Interviewer: The target is a two-component system response regulator from Burkholderiales, possibly just one domain of it: MRTLFVEDNAELREQIGELLAEEGLAVVDCDCAEDALRLYTTQRFDLVITDVSLPQMSGIDLARAILRAQPGAWVVFLSGYALGENLSSFGPHVRALLKPFELEQLQALVEAVRASCSLRA

The starting binder is a nanobody, numbered sequentially along its chain: QVQLVESGGGLVQAEGSLRLSCLVSGDVSSNDLMGWYRQAPGKQREFVARIFGDGGKDYADSVRGRFTISKDNSKKTLYLQMGSLQPEDTAVYYCRLFYYDDYWGQGTQVTVSS

Folding the sequences together gives this model.
Amino acid sequence: MRTLFVEDNAELREQIGELLAEEGLAVVDCDCAEDALRLYTTQRFDLVITDVSLPQMSGIDLARAILRAQPGAWVVFLSGYALGENLSSFGPHVRALLKPFELEQLQALVEAVRASCSLRA
Amino acid sequence: QVQLVESGGGLVQAEGSLRLSCLVSGDVSSNDLMGWYRQAPGKQREFVARIFGDGGKDYADSVRGRFTISKDNSKKTLYLQMGSLQPEDTAVYYCRLFYYDDYWGQGTQVTVSS
């Protein structure tokens, strides 16, 4: 399952990237939303995981751009605070993880994405 | 500034074929996501096909197997080869280029008669 992971903090990017790889995800990471969008337009991804607070273009701005292109895309926000917005307004497969998050929360999200991908023809 | 100009639409009989073209002018990258959308009278614009920078392709279920998206980067042209056309394929077809900005063409009419 090909995953785009966006996090500007190098230590968090490495640590969370390793957790994602341990869950069996094929991770392509980057440190800004602009590069993430370029990668997203170049390759097909099954899952996008993005920090909300990114330089210049935010993770929310990135998600909106992705969802304009693919309204059914799986997008997971990583946030240090509870998001006040209704996530369903972004799309049917938009989720959030509040940092710090439990491994079980990540595993449940990954399983939901896997189930969705295996139903594709 | 980016501009998209569709051509190749027209009137065709059921089971016929058409090839749509979309000429892109301006500063664009071969890595940009491009696609075709369509809007039938009284309906919302719907996704038809898209092509990624690496050549990967997605199709709406209603057109899979009948339509083929492709691009020629040297000519800055996106194509949609439409085969086995049915009256329900009648719509205005729009070219889309997506990156930071969202660019749409003016549309080209495709009419499929029974």

Where does it sit?

Designer: On helical target residues including Leu37, Arg38, Thr41, Thr42, Ala65, Arg68 and Ala69, and on loop residues Gln43, Arg44, Met57 and Gln70. All structures and changes in binding here are computed, with no measurement to confirm them. Each variant is compared with the parent, the best design so far.

Interviewer: What happens with the binder's Asp54 to Val and Phe98 to Arg?

Designer: Asp54, in CDR2, pairs backbones with the target's Thr42, while Phe98, in CDR3, rests on its Leu37, Thr41, Ala65 and Ala69. The variant ranks lower and has no reliable pose. Arginine probably suits that largely nonpolar patch badly, though either swap could be responsible.

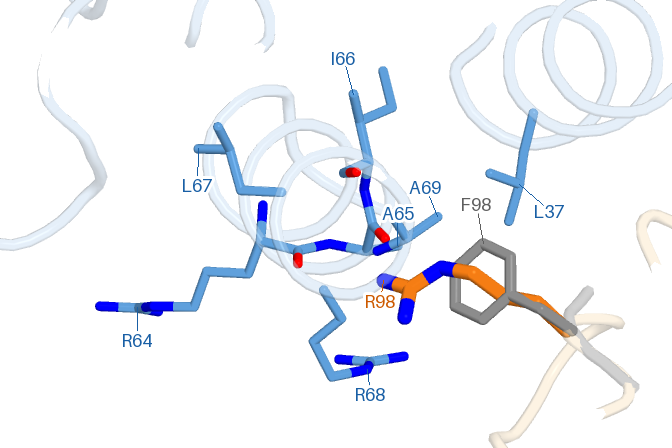
Phe98 to Arg, overlaid on the parent's pose near Leu37, Ala65 and Ala69, with the old side chain gray, the new one orange and target residues blue. Throughout, dashed lines are the polar contacts of just the one model drawn; a bond that most other predictions lack is treated as absent in the text.

Interviewer: And Phe98 to Glu alone?

Designer: That replaces the same ring over the target's helices. The modelled interaction gets weaker, with no convincing placement. Burying a carboxylate there would likely cost it its water without supplying a partner.

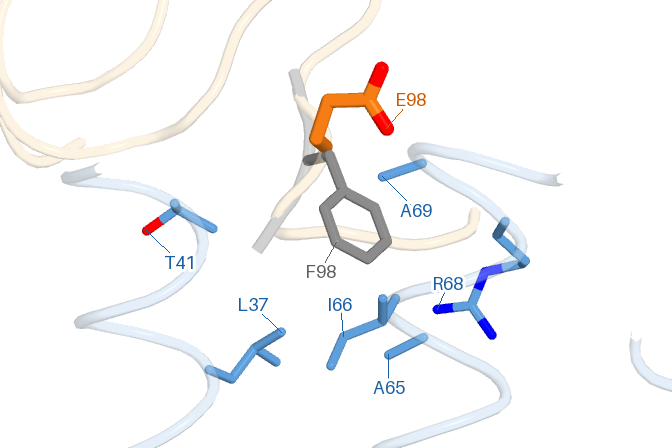
Phe98 to Glu, overlaid on the parent's pose beside Leu37, Thr41, Ala65 and Ala69.

Interviewer: What about Leu33 to Gln with Tyr99 to Lys?

Designer: Leu33, in CDR1, leans on the target's Thr41, and Tyr99, in CDR3, on its Arg38. This is a poorer predicted binder, and its pose is uncertain. Lost nonpolar contact or a positive charge near Arg38 might explain it.

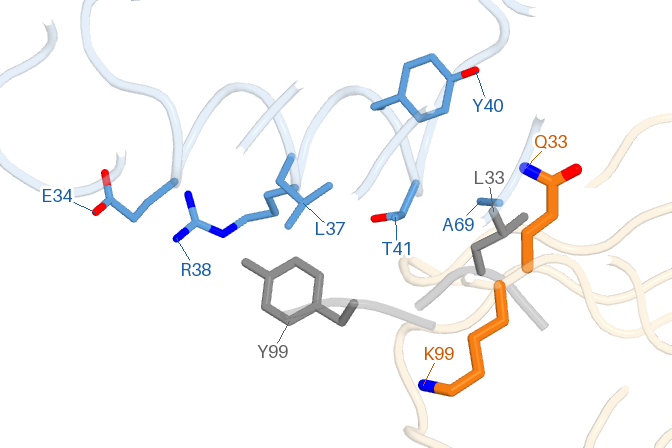
Leu33 to Gln and Tyr99 to Lys, with Leu37, Arg38 and Thr41.

Interviewer: Asp58 to Gln?

Designer: Asp58, in CDR2, forms a salt bridge with the target's Arg44. The variant ranks lower, without a dependable pose. Glutamine is neutral and longer, so the charge, the reach or both may matter.

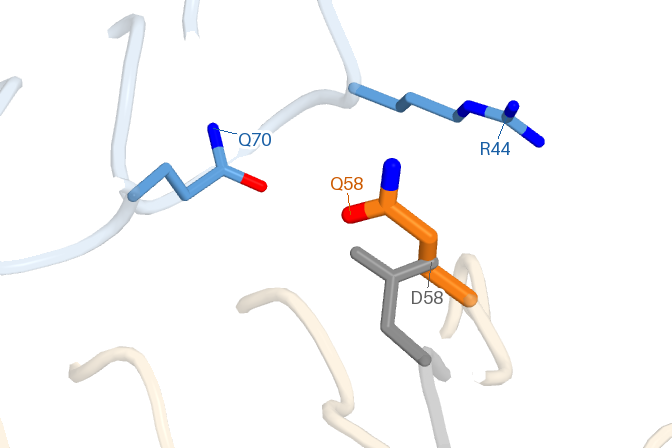
Asp58 to Gln, with Arg44 and Gln70.

Interviewer: How about Lys57 to Thr and Tyr100 to Leu?

Designer: Lys57, in CDR2, hydrogen-bonds through its backbone to the target's Arg44. Tyr100, in CDR3, lies against Glu34, Leu37 and Met57 and bonds to Glu34's backbone. The modelled interaction gets stronger, making this the parent. Thr57 has no steady contact, while Leu100 makes a backbone hydrogen bond to Arg68. The binder's Asp54 gains contact with Gln43, and Phe98 leaves Leu37. The loops may settle better, but neither swap can be credited alone.

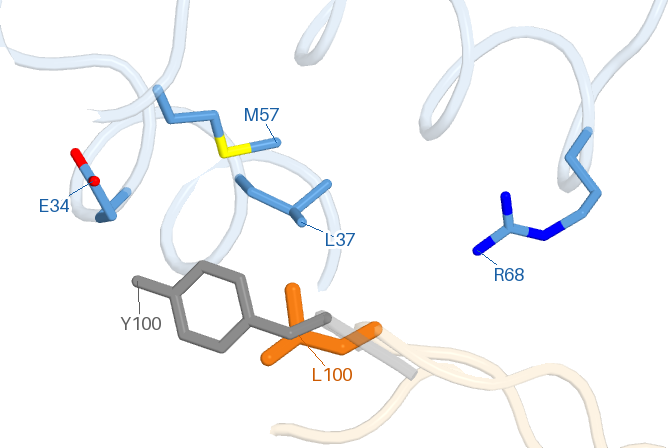
Tyr100 to Leu, with Glu34, Leu37, Met57 and Arg68.

Interviewer: Take Val28 to Ile, Asn31 to Tyr, Met34 to Ile and Phe98 to Gly together.

Designer: In CDR1, Val28 and Met34 have no lasting target contact, while Asn31 touches Arg38 and bonds through its backbone to Thr41. Phe98 now covers Thr41, Ala65, Arg68 and Ala69. The variant ranks far lower and cannot be placed reliably. Deleting the ring is one plausible cause.

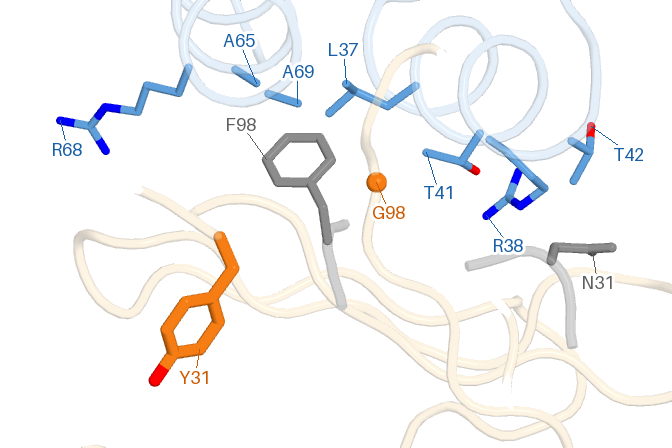
Phe98 to Gly and Asn31 to Tyr, with Arg38, Thr41, Ala65 and Ala69.

Interviewer: Ser29 to Arg, Gly53 to Arg, Arg96 to Met and Phe98 to Asn?

Designer: Ser29, in CDR1, grazes the target's Arg38, and Gly53, in CDR2, pairs backbones with Thr41 and Thr42. In CDR3, Arg96 hydrogen-bonds to the backbone of Arg68 and Ala69, beside Phe98's patch. The result is a far poorer predicted binder with no clear pose. Methionine cannot make arginine's side-chain bonds, and bulk at 53 may crowd the pairing, but the causes are entangled.

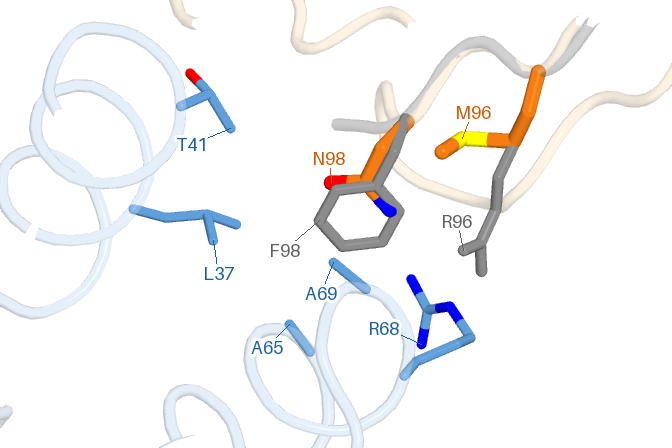
Phe98 to Asn and Arg96 to Met, overlaid on the parent's pose near Thr41, Arg68 and Ala69.

Interviewer: What does Phe98 to Ala do by itself?

Designer: It trims the ring covering the target's Thr41, Ala65, Arg68 and Ala69 to a methyl group. The modelled interaction gets much weaker, and the pose is unresolved. Being nonpolar is apparently not enough, and the patch seems to need a large side chain.

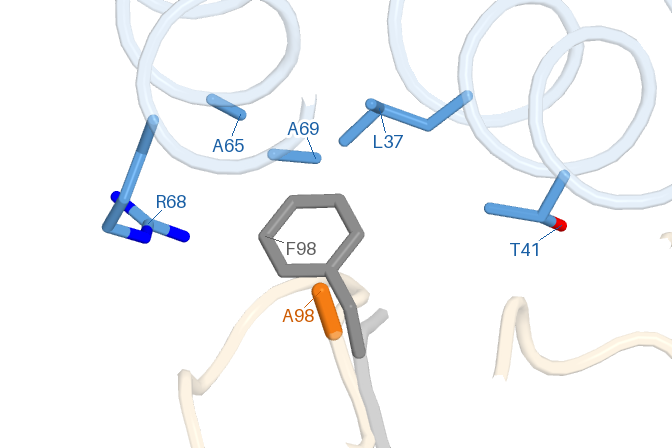
Phe98 to Ala, with Thr41, Ala65, Arg68 and Ala69.

Interviewer: And Phe52 to Leu, Gly53 to Ser, Asp58 to Glu and Phe98 to Leu?

Designer: Phe52, in CDR2, lies along the target's Thr42, Gln43 and Arg44. Gly53 pairs backbones nearby, Asp58 holds Arg44, and Phe98 covers the helical patch. This ranks far lower, with no trustworthy pose. The swaps look mild, but losing flat rings while lengthening other side chains may spoil a close fit.

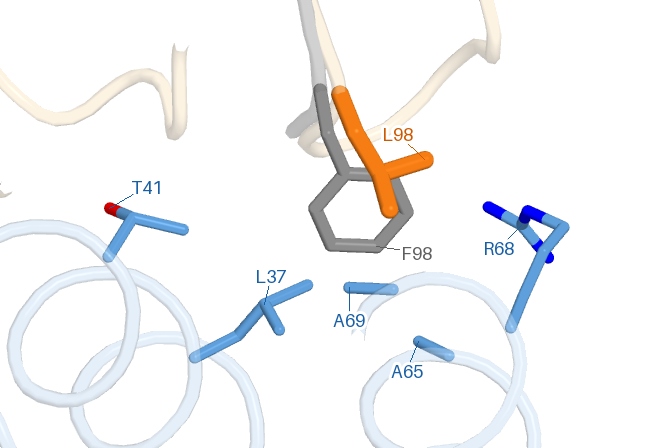
Phe98 to Leu, overlaid on the parent's pose by Thr41, Ala65 and Ala69.

Interviewer: What about Asn31 to Ser, Gly55 to Asp, Thr57 to Lys and Tyr99 to Asn?

Designer: Asn31 meets the target's Arg38 and Thr41, and Tyr99 its Leu37 and Arg38. Gly55 and Thr57, in CDR2, make no steady contact. The variant is a better predicted binder and becomes the parent. Ser31 keeps the backbone bond to Thr41, Lys57 regains its own to Arg44, Asn99 only brushes Leu37, and Asp55 has no stable partner. The binder's Arg50 now bonds to Gln70 and Leu100 reaches Leu37, while Asp54 leaves Gln43. Smaller side chains near Arg38 may help, though no swap is isolated.

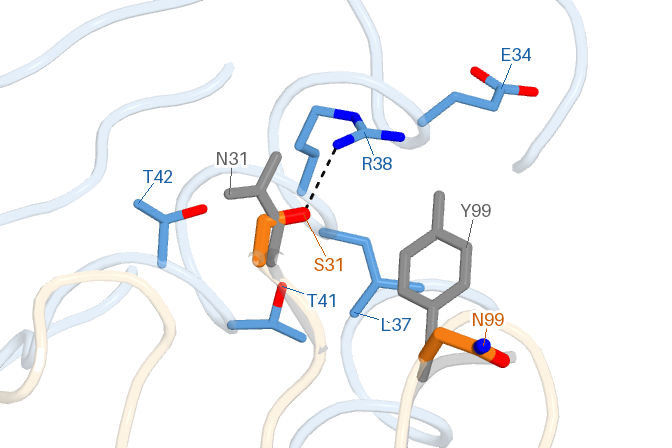
Asn31 to Ser and Tyr99 to Asn, with Leu37, Arg38 and Thr41.

Interviewer: Gly56 to Asp with Asp58 to Glu?

Designer: Gly56, in CDR2, has no regular target contact, and Asp58 is salt-bridged to Arg44. The modelled interaction gets far weaker, with no credible placement. Glutamate keeps the charge, so its extra length may hurt, as glutamine's might. The loop could also need glycine's flexibility at 56.

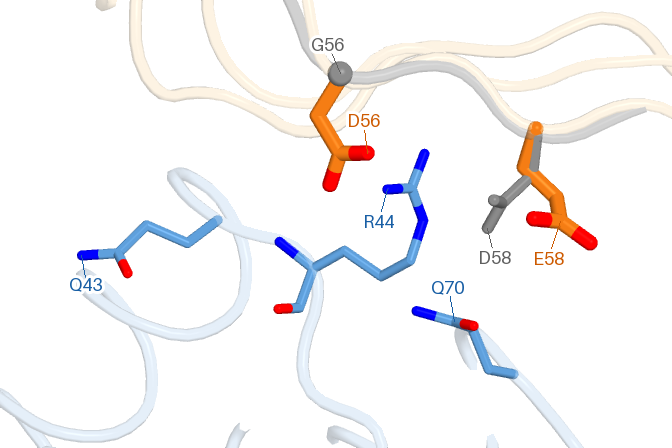
Asp58 to Glu and Gly56 to Asp, overlaid on the parent's pose near Gln43, Arg44 and Gln70.

Interviewer: How do Ser31 to Leu and Asp32 to Tyr fare?

Designer: Ser31's backbone bonds to the target's Thr41, which Asp32, also in CDR1, only skims. The variant ranks much lower. Leu31 loses steady contact and Tyr32 still only skims Thr41, although the binder's Arg50 gains a bond to Ala69's backbone. The added bulk may shift CDR1 out of bonding position.

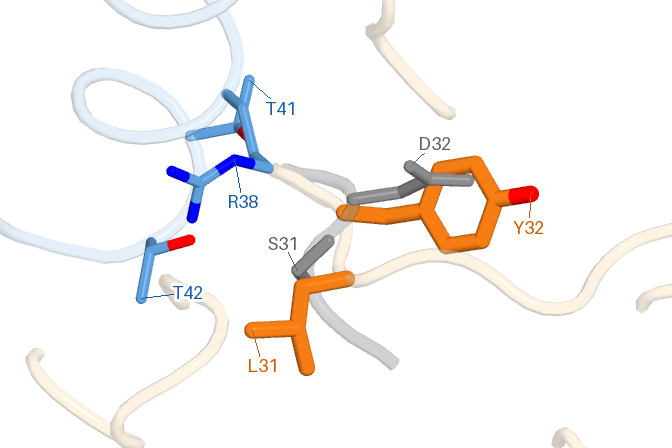
Ser31 to Leu and Asp32 to Tyr, with Arg38, Thr41 and Thr42.

Interviewer: Arg50 to Tyr?

Designer: Arg50, in CDR2, lies against the target's Gln70 and hydrogen-bonds to it. Tyrosine gives a much poorer predicted binder, whose pose is unsettled. A rigid ring probably cannot reproduce arginine's flexible reach and hydrogen bonding.

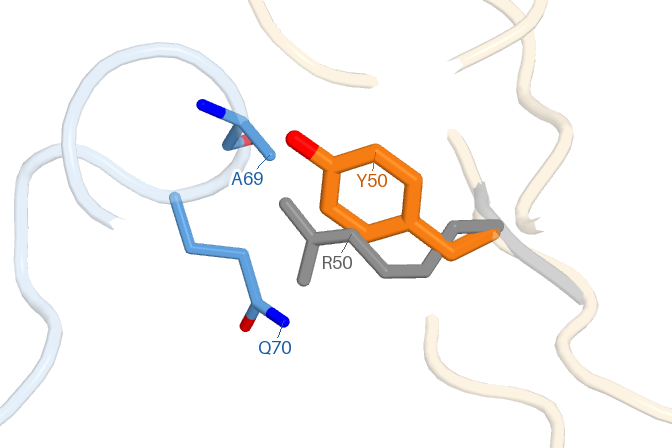
Arg50 to Tyr, overlaid on the parent's pose beside Ala69 and Gln70.

Interviewer: And Asp54 to Ser with Leu100 to Ile?

Designer: Asp54 rests on the target's Thr42 and pairs backbones with it, and Leu100 touches Leu37. The pair ranks far lower and yields no reliable pose. Aspartate may support the CDR2 turn, or isoleucine's branch near the backbone may disturb CDR3. The contacts don't say which.

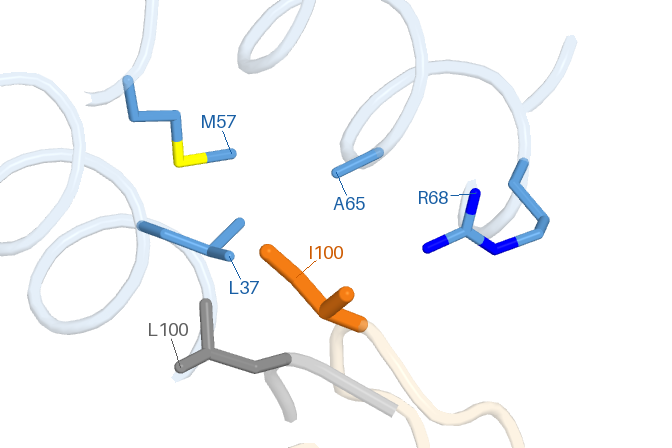
Leu100 to Ile, overlaid on the parent's pose near Leu37, Met57, Ala65 and Arg68.

Interviewer: Consider Ser29 to Leu, Ser31 to Arg, Gly56 to Gln and Asn99 to Arg.

Designer: Ser29 and Gly56 have no steady target contact, Ser31 bonds to Thr41, and Asn99 grazes Leu37. The modelled interaction gets much weaker. Arg31 loses that bond and sits near the target's Arg38, Arg99 brushes Arg68, and Leu29 stays unengaged. The binder's Phe52 also leaves Thr42. Gln56 gains a bond to Arg44, and Leu100 reaches Met57 and Arg68, but repulsion between arginines may outweigh those gains.

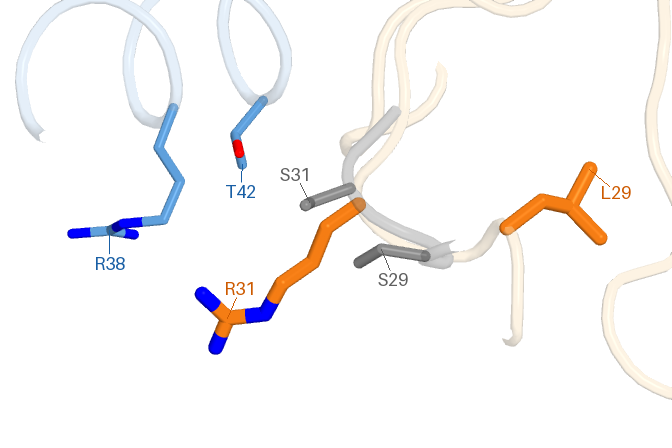
Ser31 to Arg and Ser29 to Leu, with Arg38 and Thr42.

Interviewer: What of Ser31 to Leu with Phe52 to Tyr?

Designer: Ser31 has its bond to the target's Thr41, and Phe52 spans Thr42, Gln43 and Arg44. This ranks lower. Tyr52 keeps that packing and bonds to Gln70, but the binder's Arg50 loses its own bond there. Leu31 again loses contact, while Asp32 settles on Thr41 and Phe98 on Leu37. The hydroxyl may merely displace Arg50, leaving the loss at 31 uncompensated.

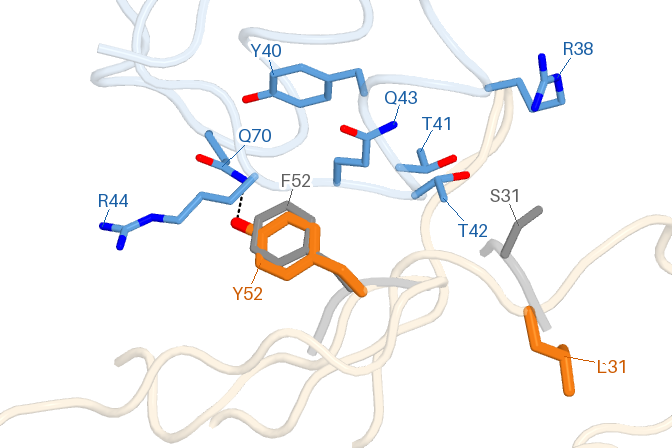
Phe52 to Tyr and Ser31 to Leu, with Thr41, Gln43, Arg44 and Gln70.

Interviewer: Ser29 to Thr, Phe52 to Tyr, Asp54 to Arg and Asp102 to Leu?

Designer: Ser29 has no firm target contact, Phe52 and Asp54 sit along the stretch from Thr42 to Arg44, and Asp102, in CDR3, salt-bridges to Arg68. It is a far poorer predicted binder, with no convincing pose. Removing acids and adding arginine plausibly suits this arginine-rich surface badly.

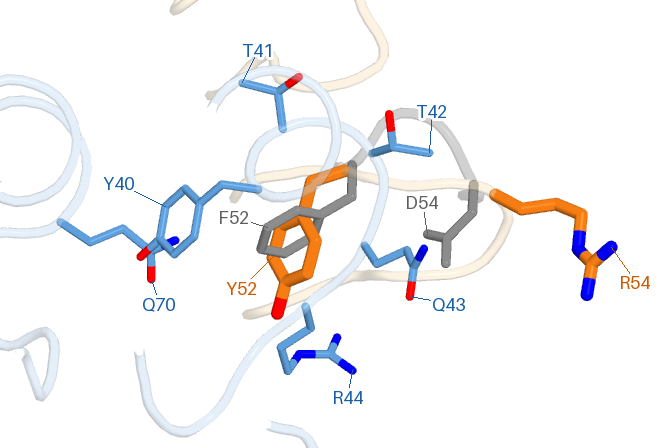
Phe52 to Tyr and Asp54 to Arg, overlaid on the parent's pose near Thr42, Gln43 and Arg44.

Interviewer: And Leu100 to Tyr?

Designer: Leu100 rests against the target's Leu37. With tyrosine the modelled interaction gets stronger, and the swap is kept. Tyr100 spreads over Leu37, Met57 and Ala65 and makes a backbone bond to Arg68, though the binder's Asp102 loses its salt bridge. Broader nonpolar coverage is the likely benefit. The earlier gain with leucine came alongside another swap and with different neighbours, so it never established leucine as the better residue.

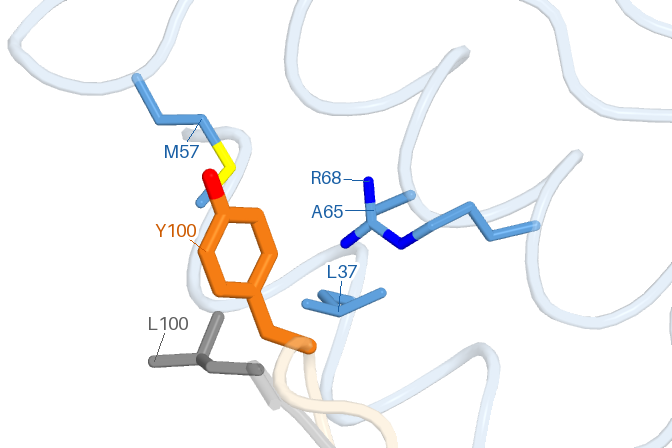
Leu100 to Tyr, with Leu37, Met57, Ala65 and Arg68.

Interviewer: Which design comes out best overall?

Designer: That last variant: QVQLVESGGGLVQAEGSLRLSCLVSGDVSSSDLMGWYRQAPGKQREFVARIFGDDGKDYADSVRGRFTISKDNSKKTLYLQMGSLQPEDTAVYYCRLFNYDDYWGQGTQVTVSS

It ranks far higher than the start, with a moderately confident predicted interface. Positions 57 and 100 have returned to their original residues, leaving Asn31 to Ser, Gly55 to Asp and Tyr99 to Asn as the net changes.

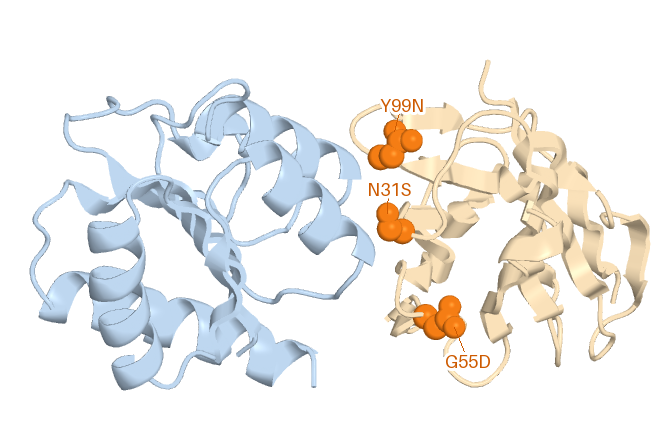
The final complex, with the target pale blue, the binder pale orange and side chains that differ from the start as orange spheres.

Interviewer: So what does this target want from a binder?

Designer: The predictions favor large aromatics in CDR3: Phe98 over the target's Leu37, Thr41, Ala65 and Ala69, and Tyr100 over Leu37, Met57 and Ala65. They favor Arg50 reaching Gln70 and a short acid, Asp58, facing Arg44. Single swaps support each of those choices.

With less direct evidence, they favor Gly53 and Asp54 pairing with the backbone around Thr41 and Thr42, Phe52 lying alongside, and Arg96 bonding to the backbone of Arg68 and Ala69. In CDR1, a small polar residue at 31 and a nonpolar Leu33 suit Thr41.

They disfavor shrinking or charging position 98, lengthening 58, putting bulk at 31, and adding positive charge near the target's arginines.